Biochemist: Which surface of this TIGR02266 family protein, from a Pseudomonadota bacterium, does the nanobody cover?

Target: MSGEAFPSKREHERLPITLTVNYRTDMDFLNAAAKDISLGGMFLKALSPLPEGTELNLCFNIPEIPIEFCVKAEIIWAVSSAEADYEKDCGMGLKFINLSKERSKQLEDYINKKLEI

Starting nanobody: QVQLVESGGGSVQAGGSLRLSCAASGSISSLRALGWFRQAPGKEREGVAALDQKRGTTYYANSVKGRFTVSLDNAKNTVYLQMNSLKPEDTALYYCAAAYGFDGPFGSDSRVTYWGQGTQVTVSA

Folding the sequences together gives this model.
Amino acid sequence: MSGEAFPSKREHERLPITLTVNYRTDMDFLNAAAKDISLGGMFLKALSPLPEGTELNLCFNIPEIPIEFCVKAEIIWAVSSAEADYEKDCGMGLKFINLSKERSKQLEDYINKKLEI
Amino acid sequence: QVQLVESGGGSVQAGGSLRLSCAASGSISSLRALGWFRQAPGKEREGVAALDQKRGTTYYANSVKGRFTVSLDNAKNTVYLQMNSLKPEDTALYYCAAAYGFDGPFGSDSRVTYWGQGTQVTVSA
Repeated sequence: MSGEAFPSKREHERLPITLTVNYRTDMDFLNAAAKDISLGGMFLKALSPLPEGTELNLCFNIPEIPIEFCVKAEIIWAVSSAEADYEKDCGMGLKFINLSKERSKQLEDYINKKLEI
Repeated sequence: QVQLVESGGGSVQAGGSLRLSCAASGSISSLRALGWFRQAPGKEREGVAALDQKRGTTYYANSVKGRFTVSLDNAKNTVYLQMNSLKPEDTALYYCAAAYGFDGPFGSDSRVTYWGQGTQVTVSA
């Protein structure tokens, strides 16, 4: 079976950080705690996550960056309390869809600074 | 709760092959990402190969693509890493890993839920 190459470490580097994220689906307006962030996405903690494939519009603030990040994202995996051994593992992984070049640079610089790379 | 136990490591000459096995105790059906990391002396641990068991896709580090194959035998509850055309640069401690999420290969080490203890692979010139 042919496989894919791993993305670069830079794009996948995850910063452990707690952020309050507000998000909107077609039907609901919700908030959740993100527990990490990368250039390509974040993990939102939730005991009853939304299903894989759901598209979201989400907004959050990052410490030391005076602007609000608003971006479309897709849930690419989800694990509920019925499936996981521990509550800390419950939640959903998001992939950013349309993060602008400017916002991507701001986020990359922040992550690199905090990880000292 | 899941325990992962690796086996199949050892010493081999360059150009040789080895097959690593990772036997799981307990159910791994909810652990979407199954795969392998390795750590050479003095280096950071790196992802080697991963399987998204829901989508059936596989991912490989560029340095091993075309030489290594990751697979799962559901009946044996065992993850394999077939390593062909081995090079001295493949010398490392190899770890089996499992995670609930799959953000690319494994995102980062902090997303791994269960680790094995590791099995040594040594490739001599």

Structural biologist: A strand surface around the target's Trp77, flanked by acidic loop residues and an N-terminal stretch carrying Phe6 and Arg14. Numbering runs sequentially along each chain, with no antibody scheme. All structures and binding effects here are computed, not measured.

Biochemist: Should the nanobody avoid serine 30 to arginine with serine 108 to aspartate?

Structural biologist: Yes, predicted binding drops, so the start stays. Ser30 in CDR1 grazes the target's Glu83, and Ser108 in CDR3 rests against its Arg14. The new charges look complementary, but the variant has no reliable pose to explain the loss.

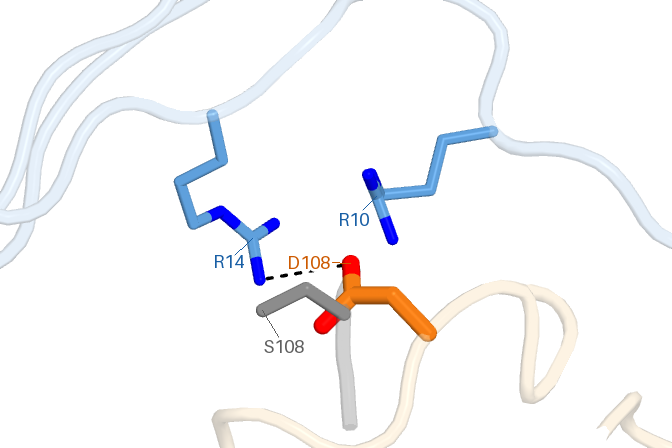
Serine 108 to aspartate near Arg10 and Arg14, with the old side chain gray, the new one orange and target residues blue. Throughout, dashed lines are the polar contacts of just the one model drawn; the text follows the consensus of the predictions, so the two can differ.

Biochemist: Are glycine 101 to leucine, aspartate 103 to phenylalanine and glycine 107 to asparagine harmful or helpful together?

Structural biologist: Very harmful, the prediction says, with no convincing pose. These CDR3 glycines only brush the target, but Asp103 forms a salt bridge with its Arg14 and a hydrogen bond with its Trp77. Phenylalanine can do neither.

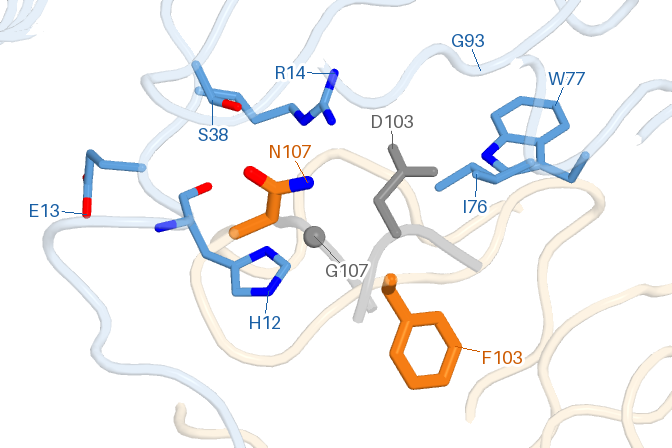
Aspartate 103 to phenylalanine and glycine 107 to asparagine, laid onto the earlier pose near the target's His12, Arg14 and Trp77.

Biochemist: True or false: isoleucine 28 to leucine with phenylalanine 102 to tryptophan strengthens binding.

Structural biologist: False; predicted binding weakens and the pose becomes uncertain. Ile28 in CDR1 has no stable contact, while Phe102 in CDR3 skims the target's Ile76 and Trp77. The larger ring may fit poorly.

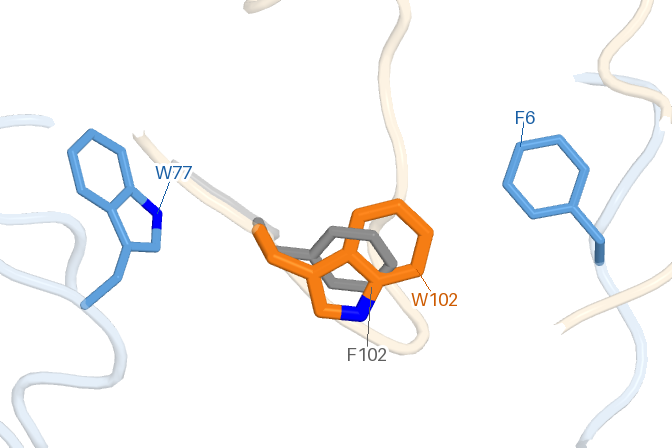
Phenylalanine 102 to tryptophan near the target's Phe6 and Trp77.

Biochemist: Should we avoid tyrosine 59 to phenylalanine with aspartate 103 to asparagine?

Structural biologist: Yes, computed binding plunges, leaving no dependable pose. Tyr59 in CDR2 lies against the target's Glu4 and Phe6. Phenylalanine keeps the ring, whereas asparagine removes the charge facing Arg14, so I suspect position 103.

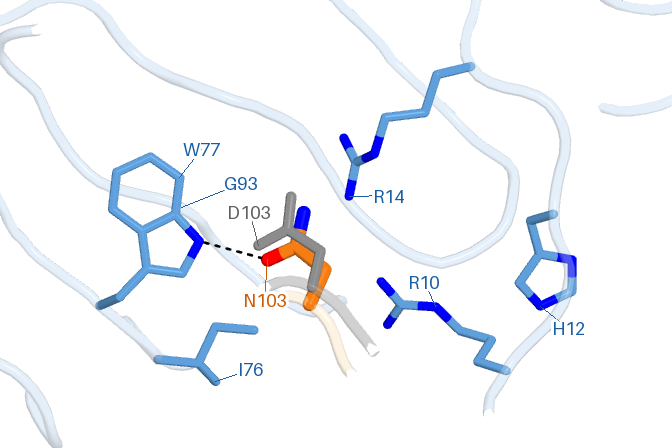
Aspartate 103 to asparagine near the target's Arg14 and Trp77.

Biochemist: Is tyrosine 59 to tryptophan with glycine 104 to serine harmful or helpful?

Structural biologist: Harmful, by prediction, and the pose is unsettled. Tryptophan may crowd the target's Glu4 and Phe6. Gly104 has no lasting contact, but serine could restrict how CDR3 bends.

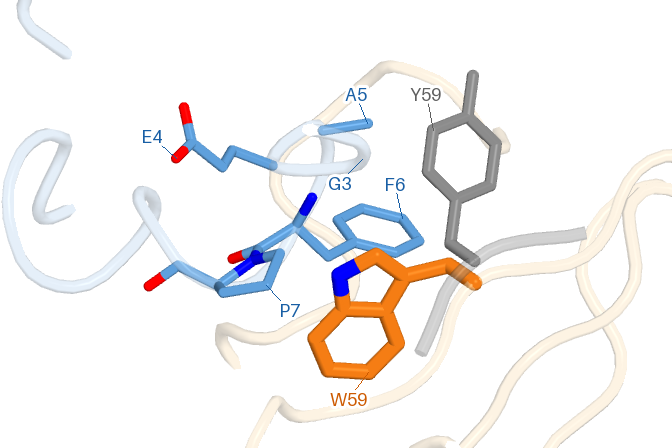
Tyrosine 59 to tryptophan beside the target's Glu4 and Phe6.

Biochemist: True or false: serine 30 to arginine, leucine 31 to phenylalanine and serine 108 to aspartate together strengthen binding.

Structural biologist: True, predicted binding improves, making this the best design so far. Arg30 hydrogen-bonds to the backbone of the target's Glu83 and pairs with its Asp85. Asp108 trades packing against Arg14 for a glancing contact with Arg10, and the nanobody's Gln1 gains a hydrogen bond to Tyr86, though some contacts elsewhere disappear. Only Phe31 separates this from the first variant. Like leucine, it has no stable target contact, so it may help by shaping CDR1.

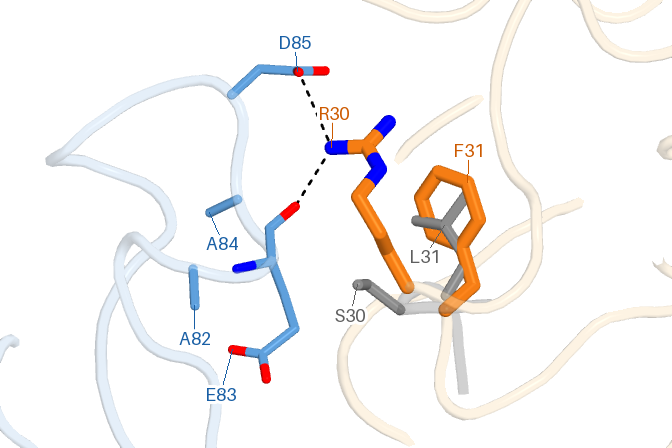
Serine 30 to arginine and leucine 31 to phenylalanine near the target's Glu83 and Asp85.

Biochemist: Should aspartate 103 to tyrosine with tyrosine 114 to arginine be avoided?

Structural biologist: Yes, modelled binding falls far below the best design so far, without a credible pose. Asp103 here pairs with the target's Arg10 and Arg14, which neutral tyrosine cannot do. The change at 114 also removes a CDR3 hydrogen-bond partner of the target's Asp85.

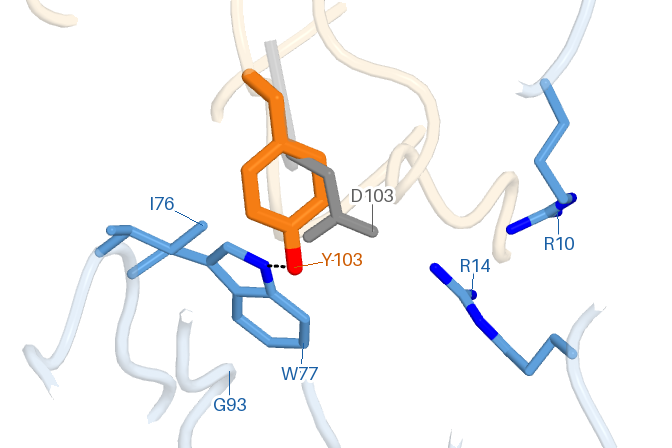
Aspartate 103 to tyrosine near the target's Arg10, Arg14 and Trp77.

Biochemist: Harmful or helpful: tyrosine 59 to glutamate with phenylalanine 106 to aspartate?

Structural biologist: Severely harmful in the prediction, and no pose is trustworthy. Glutamate replaces a packing ring with a negative charge near the target's Glu4, possibly causing repulsion. Phe106 in CDR3 only grazes the target's Arg10 and Glu11.

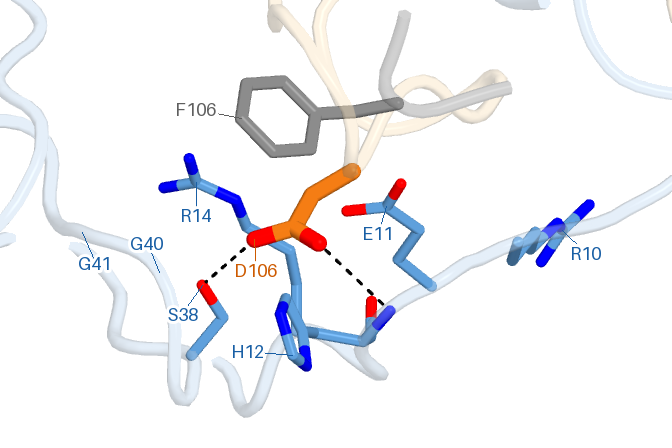
Phenylalanine 106 to aspartate near the target's Arg10, Glu11 and His12.

Biochemist: True or false: phenylalanine 106 to glutamate with aspartate 109 to glutamate strengthens binding.

Structural biologist: True, computed binding improves, and both changes are kept. The contacts don't explain it: Glu106 sits near the target's like-charged Glu11, and Glu109 loses aspartate's salt bridge with Arg10.

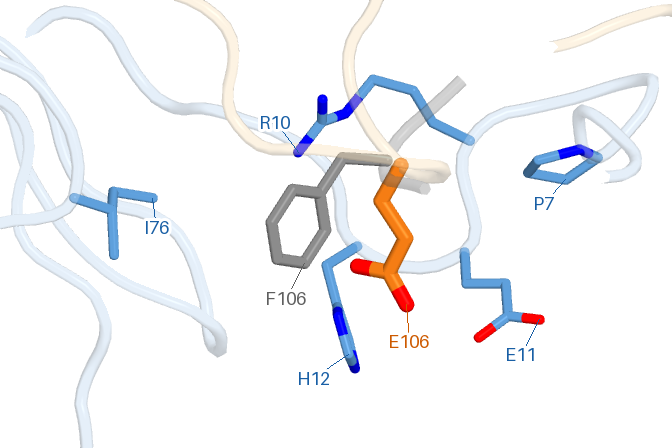
Phenylalanine 106 to glutamate near the target's Arg10 and Glu11.

Biochemist: Should we avoid combining arginine 30 to tyrosine, threonine 58 to asparagine and tyrosine 114 to phenylalanine?

Structural biologist: Yes, predicted binding drops steeply and the pose is unresolved. Arg30's charge and Tyr114's hydroxyl both engage the target's Asp85, and both go. Thr58 in CDR2 bonds to the target's Glu4 backbone to backbone, which asparagine could in principle preserve.

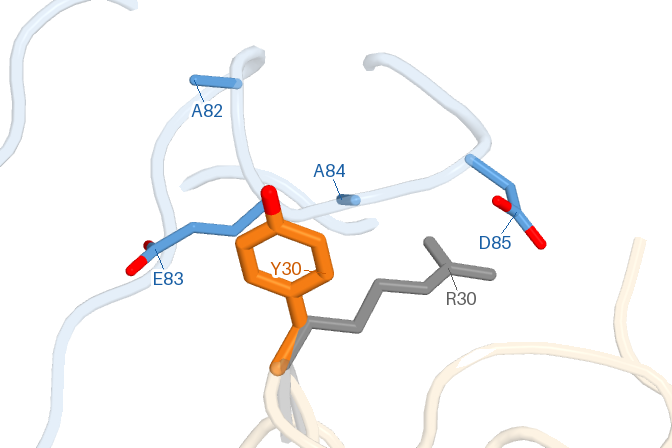
Arginine 30 to tyrosine near the target's Glu83 and Asp85.

Biochemist: Is tyrosine 59 to glutamate with glycine 101 to valine harmful or helpful?

Structural biologist: Very harmful, as modelled, with no firm pose. The ring against the target's Glu4 and Phe6 goes again, and branched valine may not fit where glycine skims its Trp77.

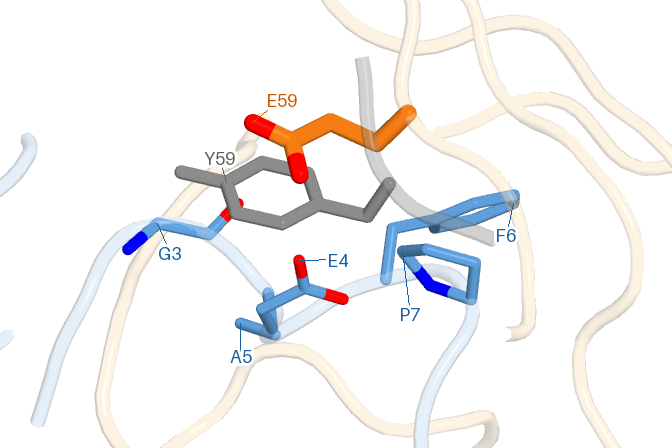
Tyrosine 59 to glutamate beside the target's Glu4 and Phe6.

Biochemist: True or false: arginine 30 to tyrosine with tyrosine 59 to asparagine strengthens binding.

Structural biologist: False; predicted binding is far weaker and the placement doubtful. Tyrosine cannot form Arg30's salt bridge with the target's Asp85, and asparagine offers its Phe6 little surface. Neutral replacements at 59 also appear in losing variants, so repulsion cannot be the whole story.

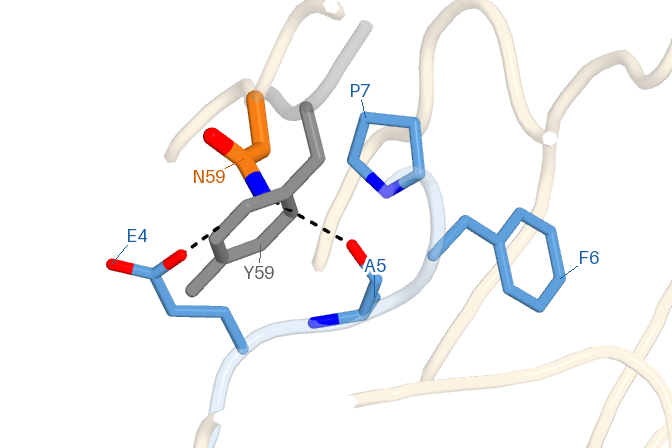
Tyrosine 59 to asparagine beside the target's Glu4 and Phe6.

Biochemist: Should isoleucine 28 to leucine with glycine 107 to leucine be avoided?

Structural biologist: No, it boosts predicted binding and becomes the best design so far. Neither leucine holds a target contact, Gly107's slight touch on the target's Phe6 vanishes, and Thr58 loses its backbone bond to Glu4. Contacts give no explanation; loop shape might.

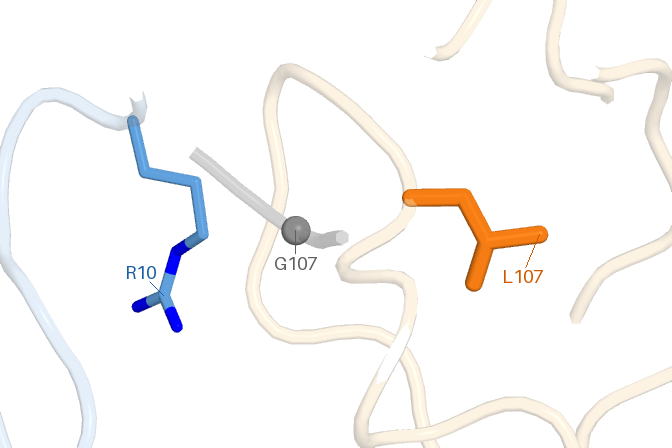
Glycine 107 to leucine, shown with the target's Arg10.

Biochemist: Harmful or helpful: arginine 30 to serine, aspartate 108 to serine and serine 110 to histidine?

Structural biologist: Harmful, according to the prediction. His110 in CDR3 improves on serine's light touch, resting against the target's Arg14 and hydrogen-bonding to its Asp36, and Thr58's bond returns. But Arg30's salt bridge with Asp85 is lost, as is the one Asp108 by now makes with Arg14. Those losses probably outweigh the gains.

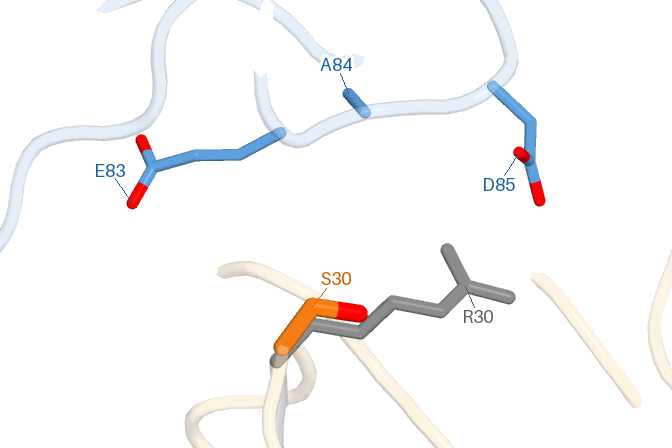
Arginine 30 to serine near the target's Glu83 and Asp85.

Biochemist: True or false: tyrosine 100 to glutamine, aspartate 103 to leucine and tyrosine 114 to lysine together strengthen binding.

Structural biologist: False; computed binding is much weaker, and the nanobody shifts. Tyr100 in CDR3 nestles against the target's Val79, Glu83, Ala84 and Asp89 and hydrogen-bonds to Asp85; glutamine just leans on Tyr86. Leu103 and Lys114 hold no stable contacts, and Arg30 lets go of the acidic loop as the nanobody's Arg32 takes over Glu83.

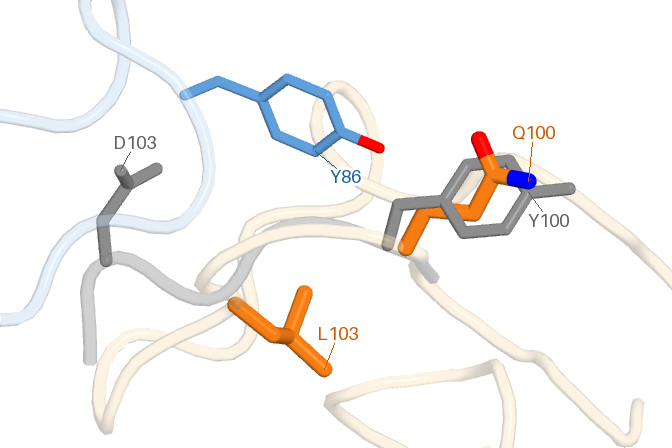
Tyrosine 100 to glutamine and aspartate 103 to leucine, with the old binder laid onto the new pose near the target's Tyr86.

Biochemist: Should arginine 111 to isoleucine with tyrosine 114 to threonine be avoided?

Structural biologist: Yes, predicted binding falls sharply, with no reliable pose. Arg111 in CDR3 pairs with the target's Asp36 and lies against its Trp77 and Arg14, despite the latter's like charge. Isoleucine lacks that charge and reach, and threonine is probably too short to replace Tyr114 at Asp85.

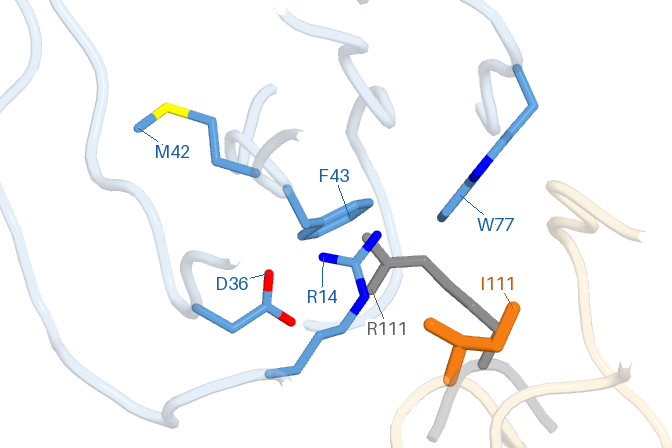
Arginine 111 to isoleucine near the target's Arg14, Asp36 and Trp77.

Biochemist: Which design comes out best overall?

Structural biologist: The one carrying Leu28, Arg30, Phe31, Glu106, Leu107, Asp108 and Glu109. Its predicted binding far exceeds the start's, and its interface is modelled with confidence.

Final nanobody: QVQLVESGGGSVQAGGSLRLSCAASGSLSRFRALGWFRQAPGKEREGVAALDQKRGTTYYANSVKGRFTVSLDNAKNTVYLQMNSLKPEDTALYYCAAAYGFDGPELDESRVTYWGQGTQVTVSA

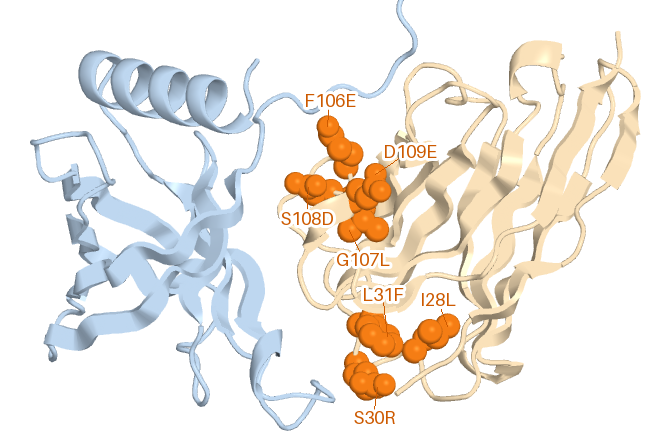
The final complex, with the target pale blue, the nanobody pale orange and side chains that differ from the start as orange spheres.

Biochemist: So what does this target want from a binder?

Structural biologist: The predictions favor matched charges around aromatic packing. On the nanobody, that means acids at 103 and 108 for the target's Arg14, with Asp103 also bonding to Trp77. It means Arg30 for Asp85, Arg111 for Asp36, and Arg32 and Lys54 for Glu52, although those last two are never varied. Tyr100 supplies a ring against Val79 and the adjoining loop, and both it and Tyr114 hydrogen-bond to Asp85. Phe31 appears to help indirectly.

The predictions disfavor variants that neutralize Asp103 or Arg30, replace Tyr100, Arg111 or Tyr114, or enlarge Gly101. Every variant replacing Tyr59 also fares worse, though it has no firm contact in the final complex. Since the changes come in groups, these are patterns rather than verdicts on single residues.